The target is a PTS EIIB type-3 domain-containing protein from Bacilli.

Target sequence: MKVLLACGGGMSSSILAENLVAEAKKNGDEDFYMEATGTEAVGLKMQQEDWDALLLAPQVSFRKAHLQKEADAKGIPLIPIEGVLYTPMGIPDLYRLVKESVGK

Starting minibinder sequence: DLFYRLFRRAYLRARRVLRRVPPSERRRVAREIVEEIFGERFEEEAREYGYDPEYYVEIEIRFFVSMVLYYYEEYERRQ

The predicted pose of the binder on its target:
């Protein structure tokens, strides 16, 4: 499963991405791949590679409408990370949400 | 590198302080620690990336408060 995170480049987004990859490995998802990129680069990344989901960090929530259109064009879910899901404690729940969203 | 130095400072201070803080006050005290150690860096990030500083800084503070508390509670449980 390949997941793209649209973020602002802050320290929290990098840590969240690392924790989500670690959670996937705990669940036996050895092929889980995640990359964080700035919202302005999402279009290019989506052209260059196939992705299973687009995650949206709360710091860049103002880009949601635009990024939803890009996700829809590729037929993949856009998953806004909100509230407790954007914390270390929320990582197991976030992983389950991503897996469920991709499986649908 | 800078993140690890700042987080280590915050976490080690939390280990010294939160043990003697009632559980109901630990989030508030952890927030004071995170604001003191990270606050200037979060404001610099908001400026560098062009974000609304009030919104951006609050999200970063809440994330790192949760992180500090998470690792403190893991440490406390192992004592």
């Amino acid at each position: 499963m390949k997941v793209l995170l649209a973020c602002g480049g802050g320290m929290s987004s990098s840590i969240l991405a690392e924790n989500l990859v670690a959670e996937a490995k705990k669940n036996g998802d050895e092929d889980f791949y995640m990359e964080a990129t700035g919202t302005e680069a999402v279009g290019l990344k989506m052209q260059q590679e196939d992705w299973d989901a687009l995650l949206l960090a709360p710091q860049v929530s103002f880009r949601k409408a635009h990024l939803q259109k890009e996700a829809d064009a590729k037929g993949i879910p856009l998953i806004p990370i909100e509230g407790v899901l954007y914390t270390p404690m929320g990582i197991p729940d976030l992983y389950r949400l991503v897996k469920e969203s991709v499986g649908k | 590198d800078l993140f690890y130095r700042l987080f280590r400072r915050a976490y080690l201070r939390a280990r010294r302080v939160l043990r003697r803080v009632p559980p109901s006050e630990r989030r508030r005290v952890a927030r004071e620690i995170v604001e003191e150690i990270f606050g200037e860096r979060f404001e610099e990030e908001a400026r560098e990336y062009g974000y609304d500083p009030e919104y951006y800084v609050e999200i970063e503070i809440r994330f790192f408060v949760s992180m500090v508390l998470y690792y403190y509670e893991e440490y406390e449980r192992r004592q």

All structures and binding effects described here are computed predictions, not measurements.

## Step 1: Positions 3, 60 and 70

The binder replacements F3->N, E60->Q and Y70->H are predicted to impair binding, so the starting design remains the running best. Originally, F3 lies against target M11 and I15, E60 hydrogen-bonds to target S12 and Q59, and Y70 rests on target M89. The variant cannot be placed reliably on the target. Smaller, more polar side chains at 3 and 70 or the lost charge at 60 could each be responsible.

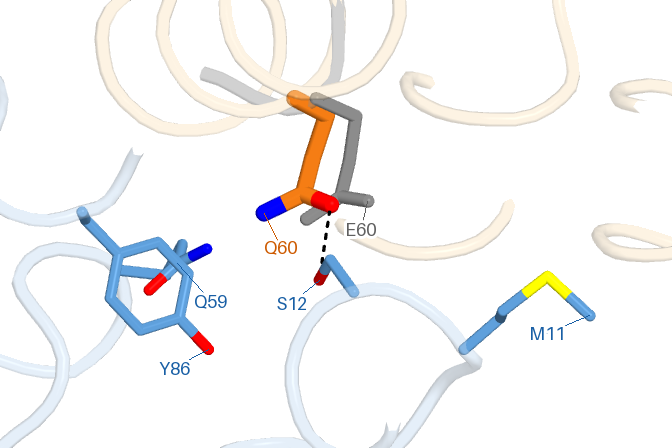
Binder E60->Q beside target M11, S12, Q59 and Y86, with the old side chain gray, the new one orange and target residues blue. Throughout, dashed lines are the polar contacts of just the one model drawn; some don't hold up in repeat predictions, and the text doesn't count them.

## Step 2: Positions 3, 42 and 66

With F3->G, F42->L and S66->Y, predicted affinity rises, and all three carry forward. G3 gives up most contact with target M11 and I15, but its helix 1 neighbors engage: L2 meets target M11, while Y4 meets target I15 and hydrogen-bonds to target E18. Removing the ring may let this helix settle differently. L42 still contacts target M11, and Y66 offers target T87 a broader surface than serine does.

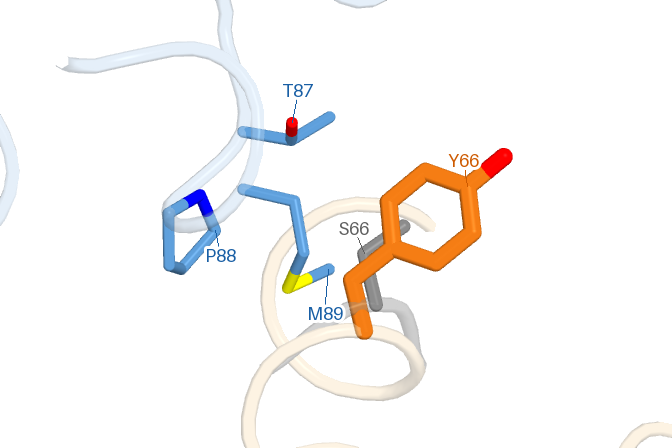
Binder S66->Y with target T87, P88 and M89.

## Step 3: Positions 4, 59 and 67

The combination Y4->R, I59->L and M67->A ranks higher and becomes the running best. R4 exchanges tyrosine's hydrogen bond to target E18 for a salt bridge, a charge pairing that plausibly helps. In helix 3, L59 keeps target P58 and Q59 but loses Y86, and A67 keeps only target P88. Positions 4 and 67 both leave target I15, which binder F7 now contacts. Binder Y56 gains a hydrogen bond to the target G9 backbone.

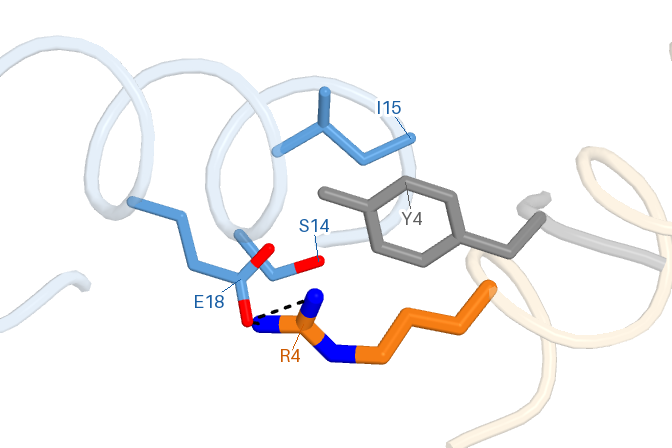
Binder Y4->R with target S14, I15 and E18.

## Step 4: Position 18

L18->F alone leaves predicted affinity about the same and is not kept. Neither side chain at this helix 1 position has a lasting contact with the target, so the larger ring apparently adds nothing to the interface.

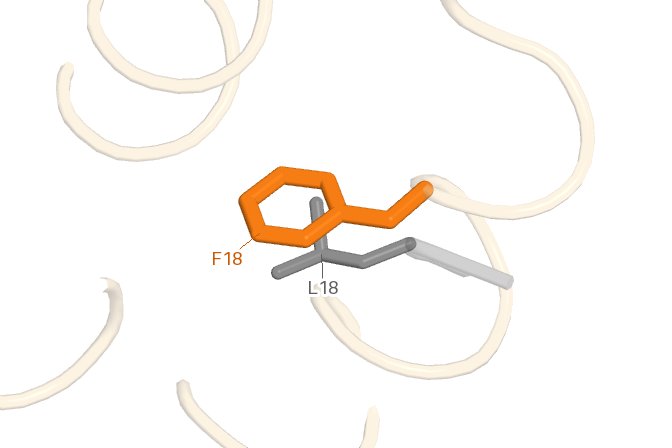
Binder L18->F, with no target residue near enough to show.

## Step 5: Positions 51, 59 and 66

A variant with Y51->F, L59->I and Y66->N ranks level with the running best, which stays. Each new side chain keeps its predecessor's partners: target G8, V60 and F62 for the loop residue F51, target P58 and Q59 for I59, and target T87 for N66. These sites seem to tolerate some variation, although opposing effects could cancel.

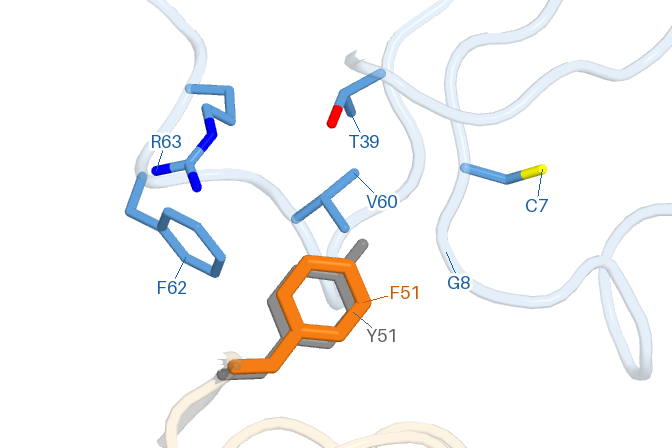
Binder Y51->F near target G8, V60 and F62.

## Step 6: Positions 18, 44 and 62

Together, L18->F, E44->A and R62->Y are predicted to boost binding, and all three enter the running best. Where R62 has no stable partner on the target, Y62 reaches from helix 3 to target G83, V84 and T87. A flat ring suits this uncharged loop surface. It is the likeliest contributor, though not tested alone, since positions 18 and 44 stay off the interface and L18->F by itself is neutral. Meanwhile, binder R4 picks up target I15, and binder Y51 hydrogen-bonds to the target G8 backbone.

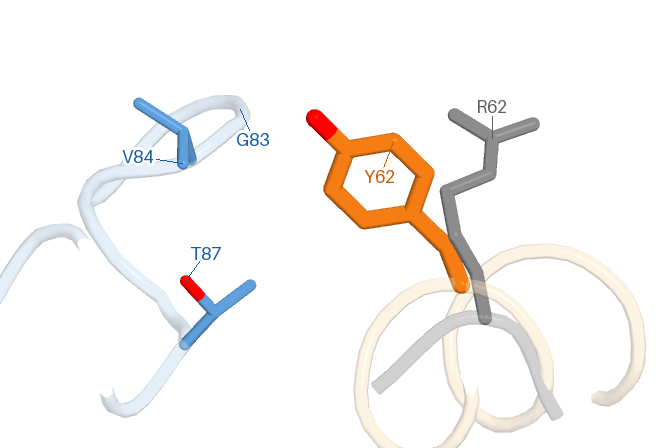
Binder R62->Y with target G83, V84 and T87.

## Step 7: Positions 1, 49 and 51

Predicted affinity holds steady with D1->S, Y49->L and Y51->F, and none is retained. S1 loses a marginal contact with target S14, while L49, like Y49, only grazes target G8 and G9. Lacking a hydroxyl, F51 drops the hydrogen bond to the target G8 backbone but preserves the ring contacts, which suggests that this bond is dispensable.

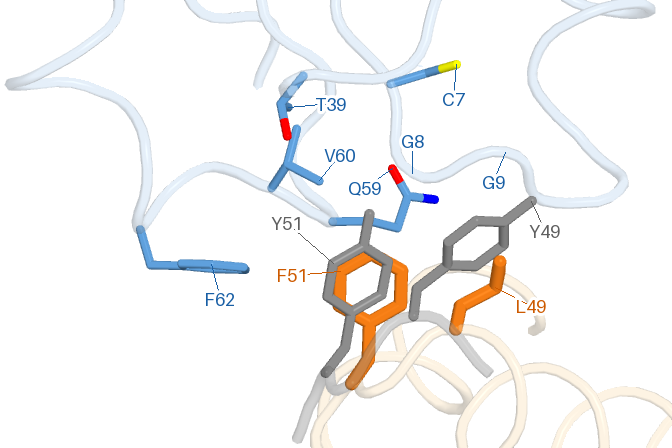
Binder Y51->F and Y49->L near target G8, G9, V60 and F62.

## Step 8: Positions 56, 63 and 69

Making Y56->S, F63->H and L69->V in helix 3 is predicted to impair binding severely, and the variant is dropped. In the running best, F63 sits among target S12, I15, L16, Y86, T87 and P88. Y56 contacts target Q59 and hydrogen-bonds to the target G9 backbone, while L69 only brushes target M89. No reliable bound arrangement emerges for the variant. Polar histidine in a largely hydrophobic pocket is one plausible cause, and losing the Y56 ring is another.

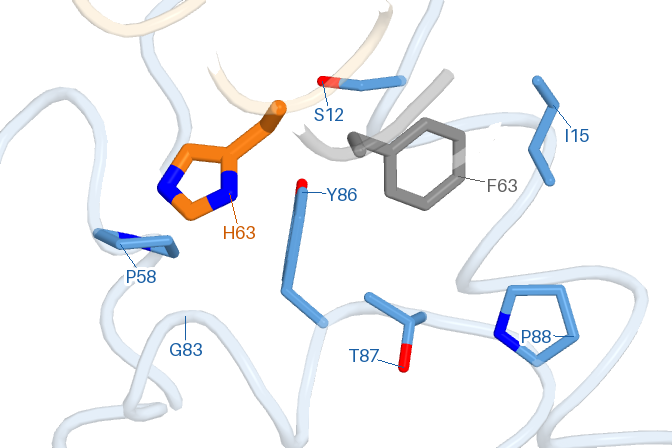
Binder F63->H among target S12, I15, Y86, T87 and P88.

## Step 9: Positions 42, 51 and 64

The design carrying L42->F, Y51->W and F64->L ranks far lower, leaving the running best in place. Its position on the target is too uncertain to assign new contacts. Tryptophan may be too bulky for the site Y51 occupies by target G8, V60 and F62, or leucine may cover target M11, S12 and I15 less fully than F64 does. F42 restores the starting residue near target M11.

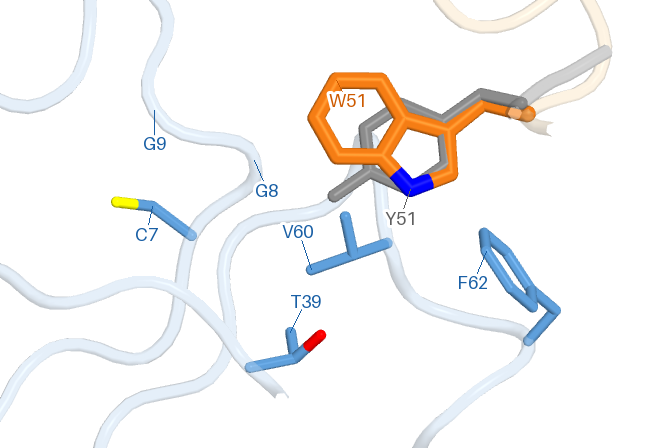
Binder Y51->W near target G8, G9, V60 and F62.

## Step 10: Positions 4, 7 and 70

After R4->Q, F7->M and Y70->E, predicted affinity falls sharply, and the replacements are discarded. Q4 hydrogen-bonds to target E18 but loses the salt bridge and the bond to the target S14 backbone. E70 keeps target P88 but loses M89, putting a charge beside nonpolar surface. Either change could be costly. M7, like F7, hardly reaches target I15, and binder Y71 loses its hydrogen bond to target N19.

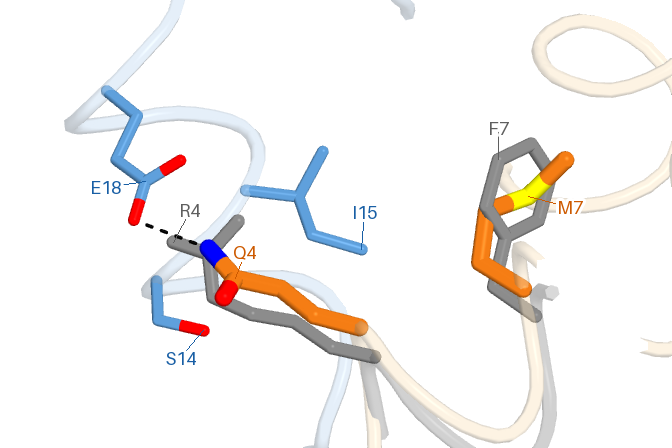
Binder R4->Q and F7->M with target S14, I15 and E18.

## Step 11: Positions 2, 59 and 62

L2->E, L59->I and Y62->D are predicted to diminish binding and do not carry forward. E2 retains little of leucine's contact with target M11, and D62 no longer engages target G83, V84 and T87. I59 keeps target P58 and Q59, as in the neutral step 5. The loss therefore probably comes from placing acids at one or both of the other sites.

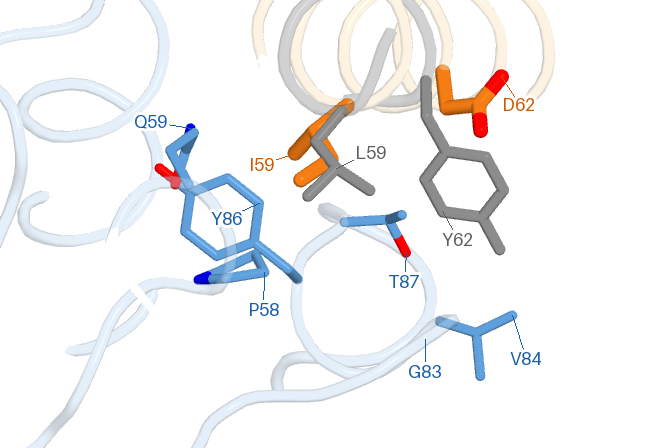
Binder L59->I and Y62->D near target P58, Q59, G83, V84 and T87.

## Step 12: Positions 1, 4 and 49

D1->S, R4->Y and Y49->E make no appreciable difference to predicted binding, so the running best stands. Y4 lacks the salt bridge but lies against target I15 and E18 and hydrogen-bonds to the latter, which may compensate. A positive charge here thus appears optional. Positions 1 and 49 remain at the fringe, near target S14 and G8 respectively.

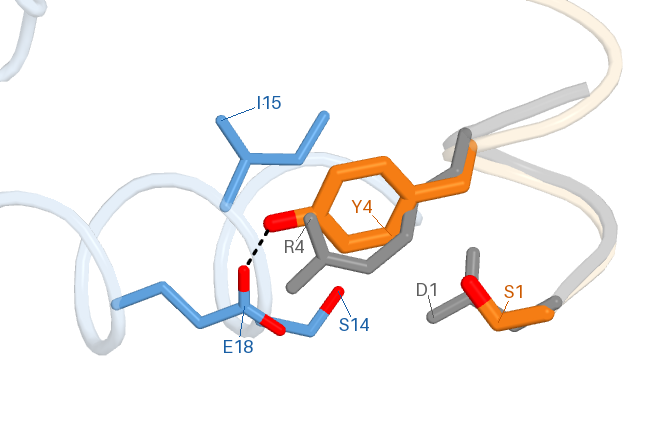
Binder R4->Y and D1->S with target S14, I15 and E18.

## Step 13: Positions 59, 60 and 73

Predicted affinity falls steeply with L59->Y, E60->D and E73->D, and none is kept. The local contacts explain little: Y59 still meets target P58 and Q59, D60 still hydrogen-bonds to target S12 and Q59, and D73 loses only a faint contact with target M89. Elsewhere, binder L2 leaves target M11 and binder Y62 leaves target G83. A bulkier residue beside a shorter acid may shift how helix 3 sits.

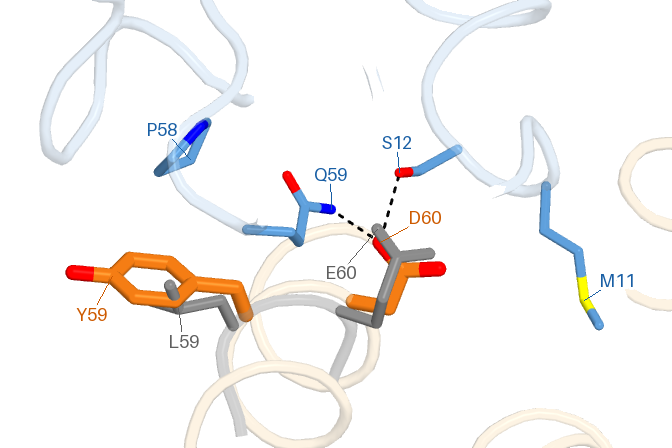
Binder E60->D and L59->Y with target M11, S12, P58 and Q59.

## Step 14: Position 7

The single replacement F7->L is predicted to improve binding and joins the running best. Both side chains only skim target I15, so direct contact does not explain the gain. Farther away, binder E45 meets target M11 and binder Y49 hydrogen-bonds to the target G9 backbone, while binder Y51 loses target V60. The smaller side chain in helix 1 may allow helix 2 to fit better against this target loop.

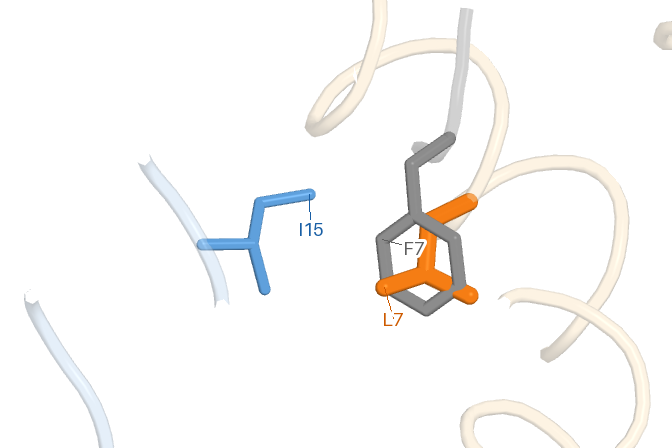
Binder F7->L beside target I15.

## Step 15: Positions 41, 48 and 51

With R41->D, E48->R and Y51->F, the design ranks about even with the running best and is set aside. D41 loses most of arginine's contact with target M11, and position 48 stays clear of the target. F51 again gives up the backbone hydrogen bond while contacting target G8, V60 and F62, further suggesting that the hydroxyl matters little.

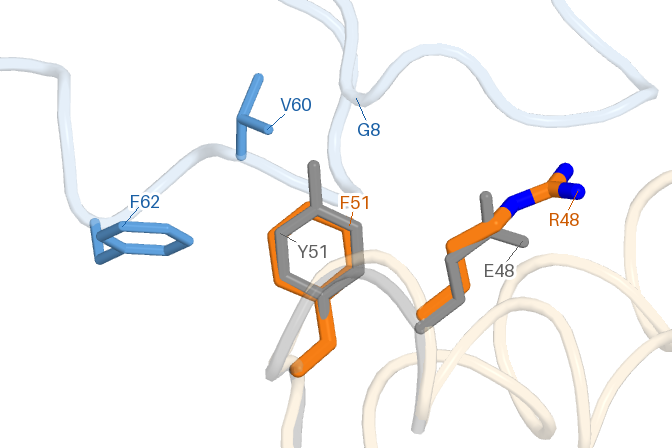
Binder Y51->F and E48->R with target G8, V60 and F62.

## Step 16: Positions 4, 55 and 62

R4->F, Y55->R and Y62->D are predicted to diminish binding greatly, so the running best is unchanged. F4 touches target S14, I15 and E18 but cannot make the polar bonds available to arginine or tyrosine. R55 preserves hydrogen bonds to target S61 and the P58 backbone, yet no longer rests on target Q59. D62 again loses target G83, V84 and T87, including a hydrogen bond to the V84 backbone. All three losses may contribute.

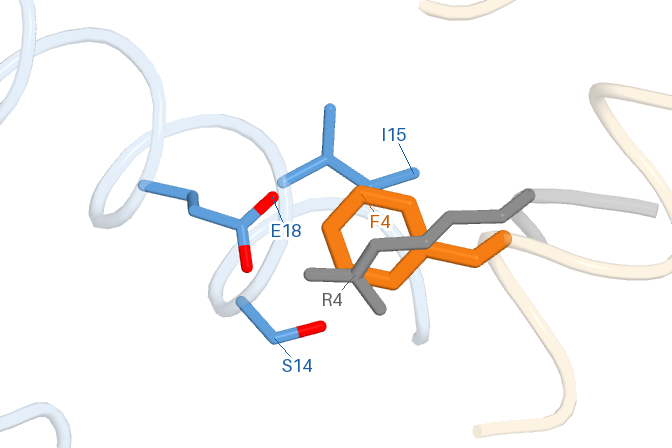
Binder R4->F with target S14, I15 and E18.

## Step 17: Positions 45, 63 and 66

The variant with E45->V, F63->W and Y66->V ranks much lower and is not adopted. W63 gains a hydrogen bond to the target Y86 backbone but loses target L16 and T87, suggesting that the larger ring fits the pocket poorly. The short valines also cover less: V45 scarcely reaches target M11, and V66 loses target M89. Hydrogen bonds from binder R4 to target S14 and from binder Y49 to target G9 disappear too.

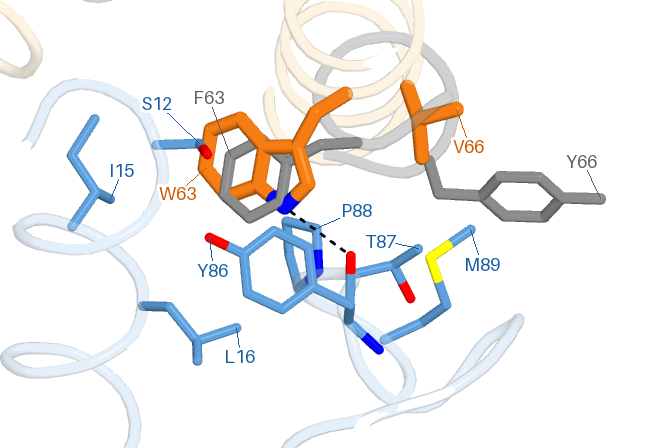
Binder F63->W and Y66->V near target I15, L16, Y86, T87, P88 and M89.

## Step 18: Positions 45, 59 and 63

E45->R, L59->I and F63->V bring a large fall in predicted affinity, and the running best stays. V63 keeps target S12 and Y86 but loses I15, L16, T87 and P88, making an underfilled pocket the likeliest cause. I59 retains its partners, and R45 keeps target M11 while adding a hydrogen bond to the target G9 backbone. Binder R4 and Y49 again lose their hydrogen bonds to target S14 and G9.

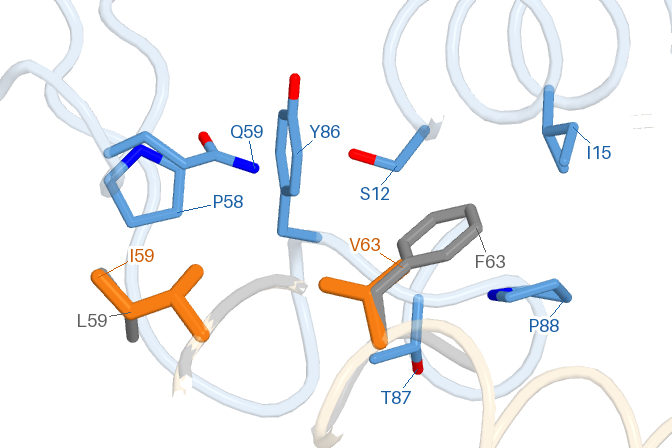
Binder F63->V and L59->I near target S12, I15, P58, Q59, Y86 and P88.

## The resulting design

The best design overall comes from step 14. It ranks far higher than the start, and its interface is predicted with confidence. It carries F3->G, Y4->R, F7->L, L18->F, F42->L, E44->A, I59->L, R62->Y, S66->Y and M67->A.

Final sequence: DLGRRLLRRAYLRARRVFRRVPPSERRRVAREIVEEIFGERLEAEAREYGYDPEYYVELEIYFFVYAVLYYYEEYERRQ

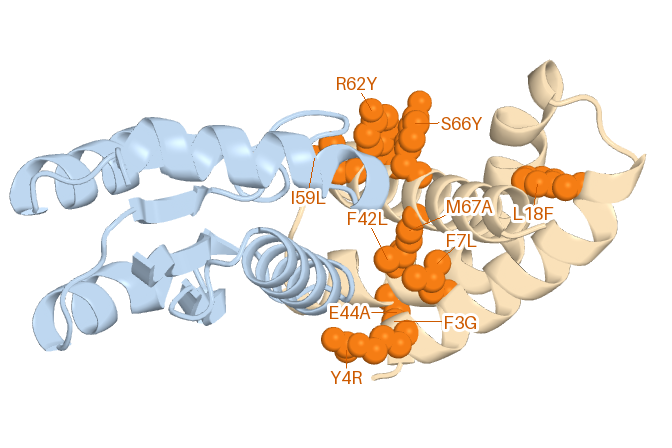
The final complex, with the target pale blue, the binder pale orange and side chains that differ from the start as orange spheres.

## What the predictions favor

Most replacements come in groups, so preferences at single positions are largely inferred. Binder helix 3 carries the center of the interface. The predictions favor phenylalanine at 63, in the pocket around target I15, L16, Y86 and P88; designs with histidine, tryptophan or valine there all rank far lower. They also favor glutamate at 60 for hydrogen bonds to target S12 and Q59, leucine or isoleucine at 59 against target P58, and tyrosine at 62 over target G83, V84 and T87. Binder Y55, Y56, F64 and Y70 supply further aromatic contacts that appear worth preserving.

On helix 1, the predictions favor a residue at 4 that combines a large side chain with polar bonding to target E18, such as arginine or tyrosine. Leucine at 2 covers target M11, and leucine at 7 outranks phenylalanine, apparently through an indirect effect. Loop position 51 accepts tyrosine or phenylalanine against target G8 and F62.

The changes to avoid, on these predictions, are acids at binder positions 2, 62 and 70, which face uncharged target surface, extra bulk at 51 or 59, and even conservative replacements of binder E60 or F63.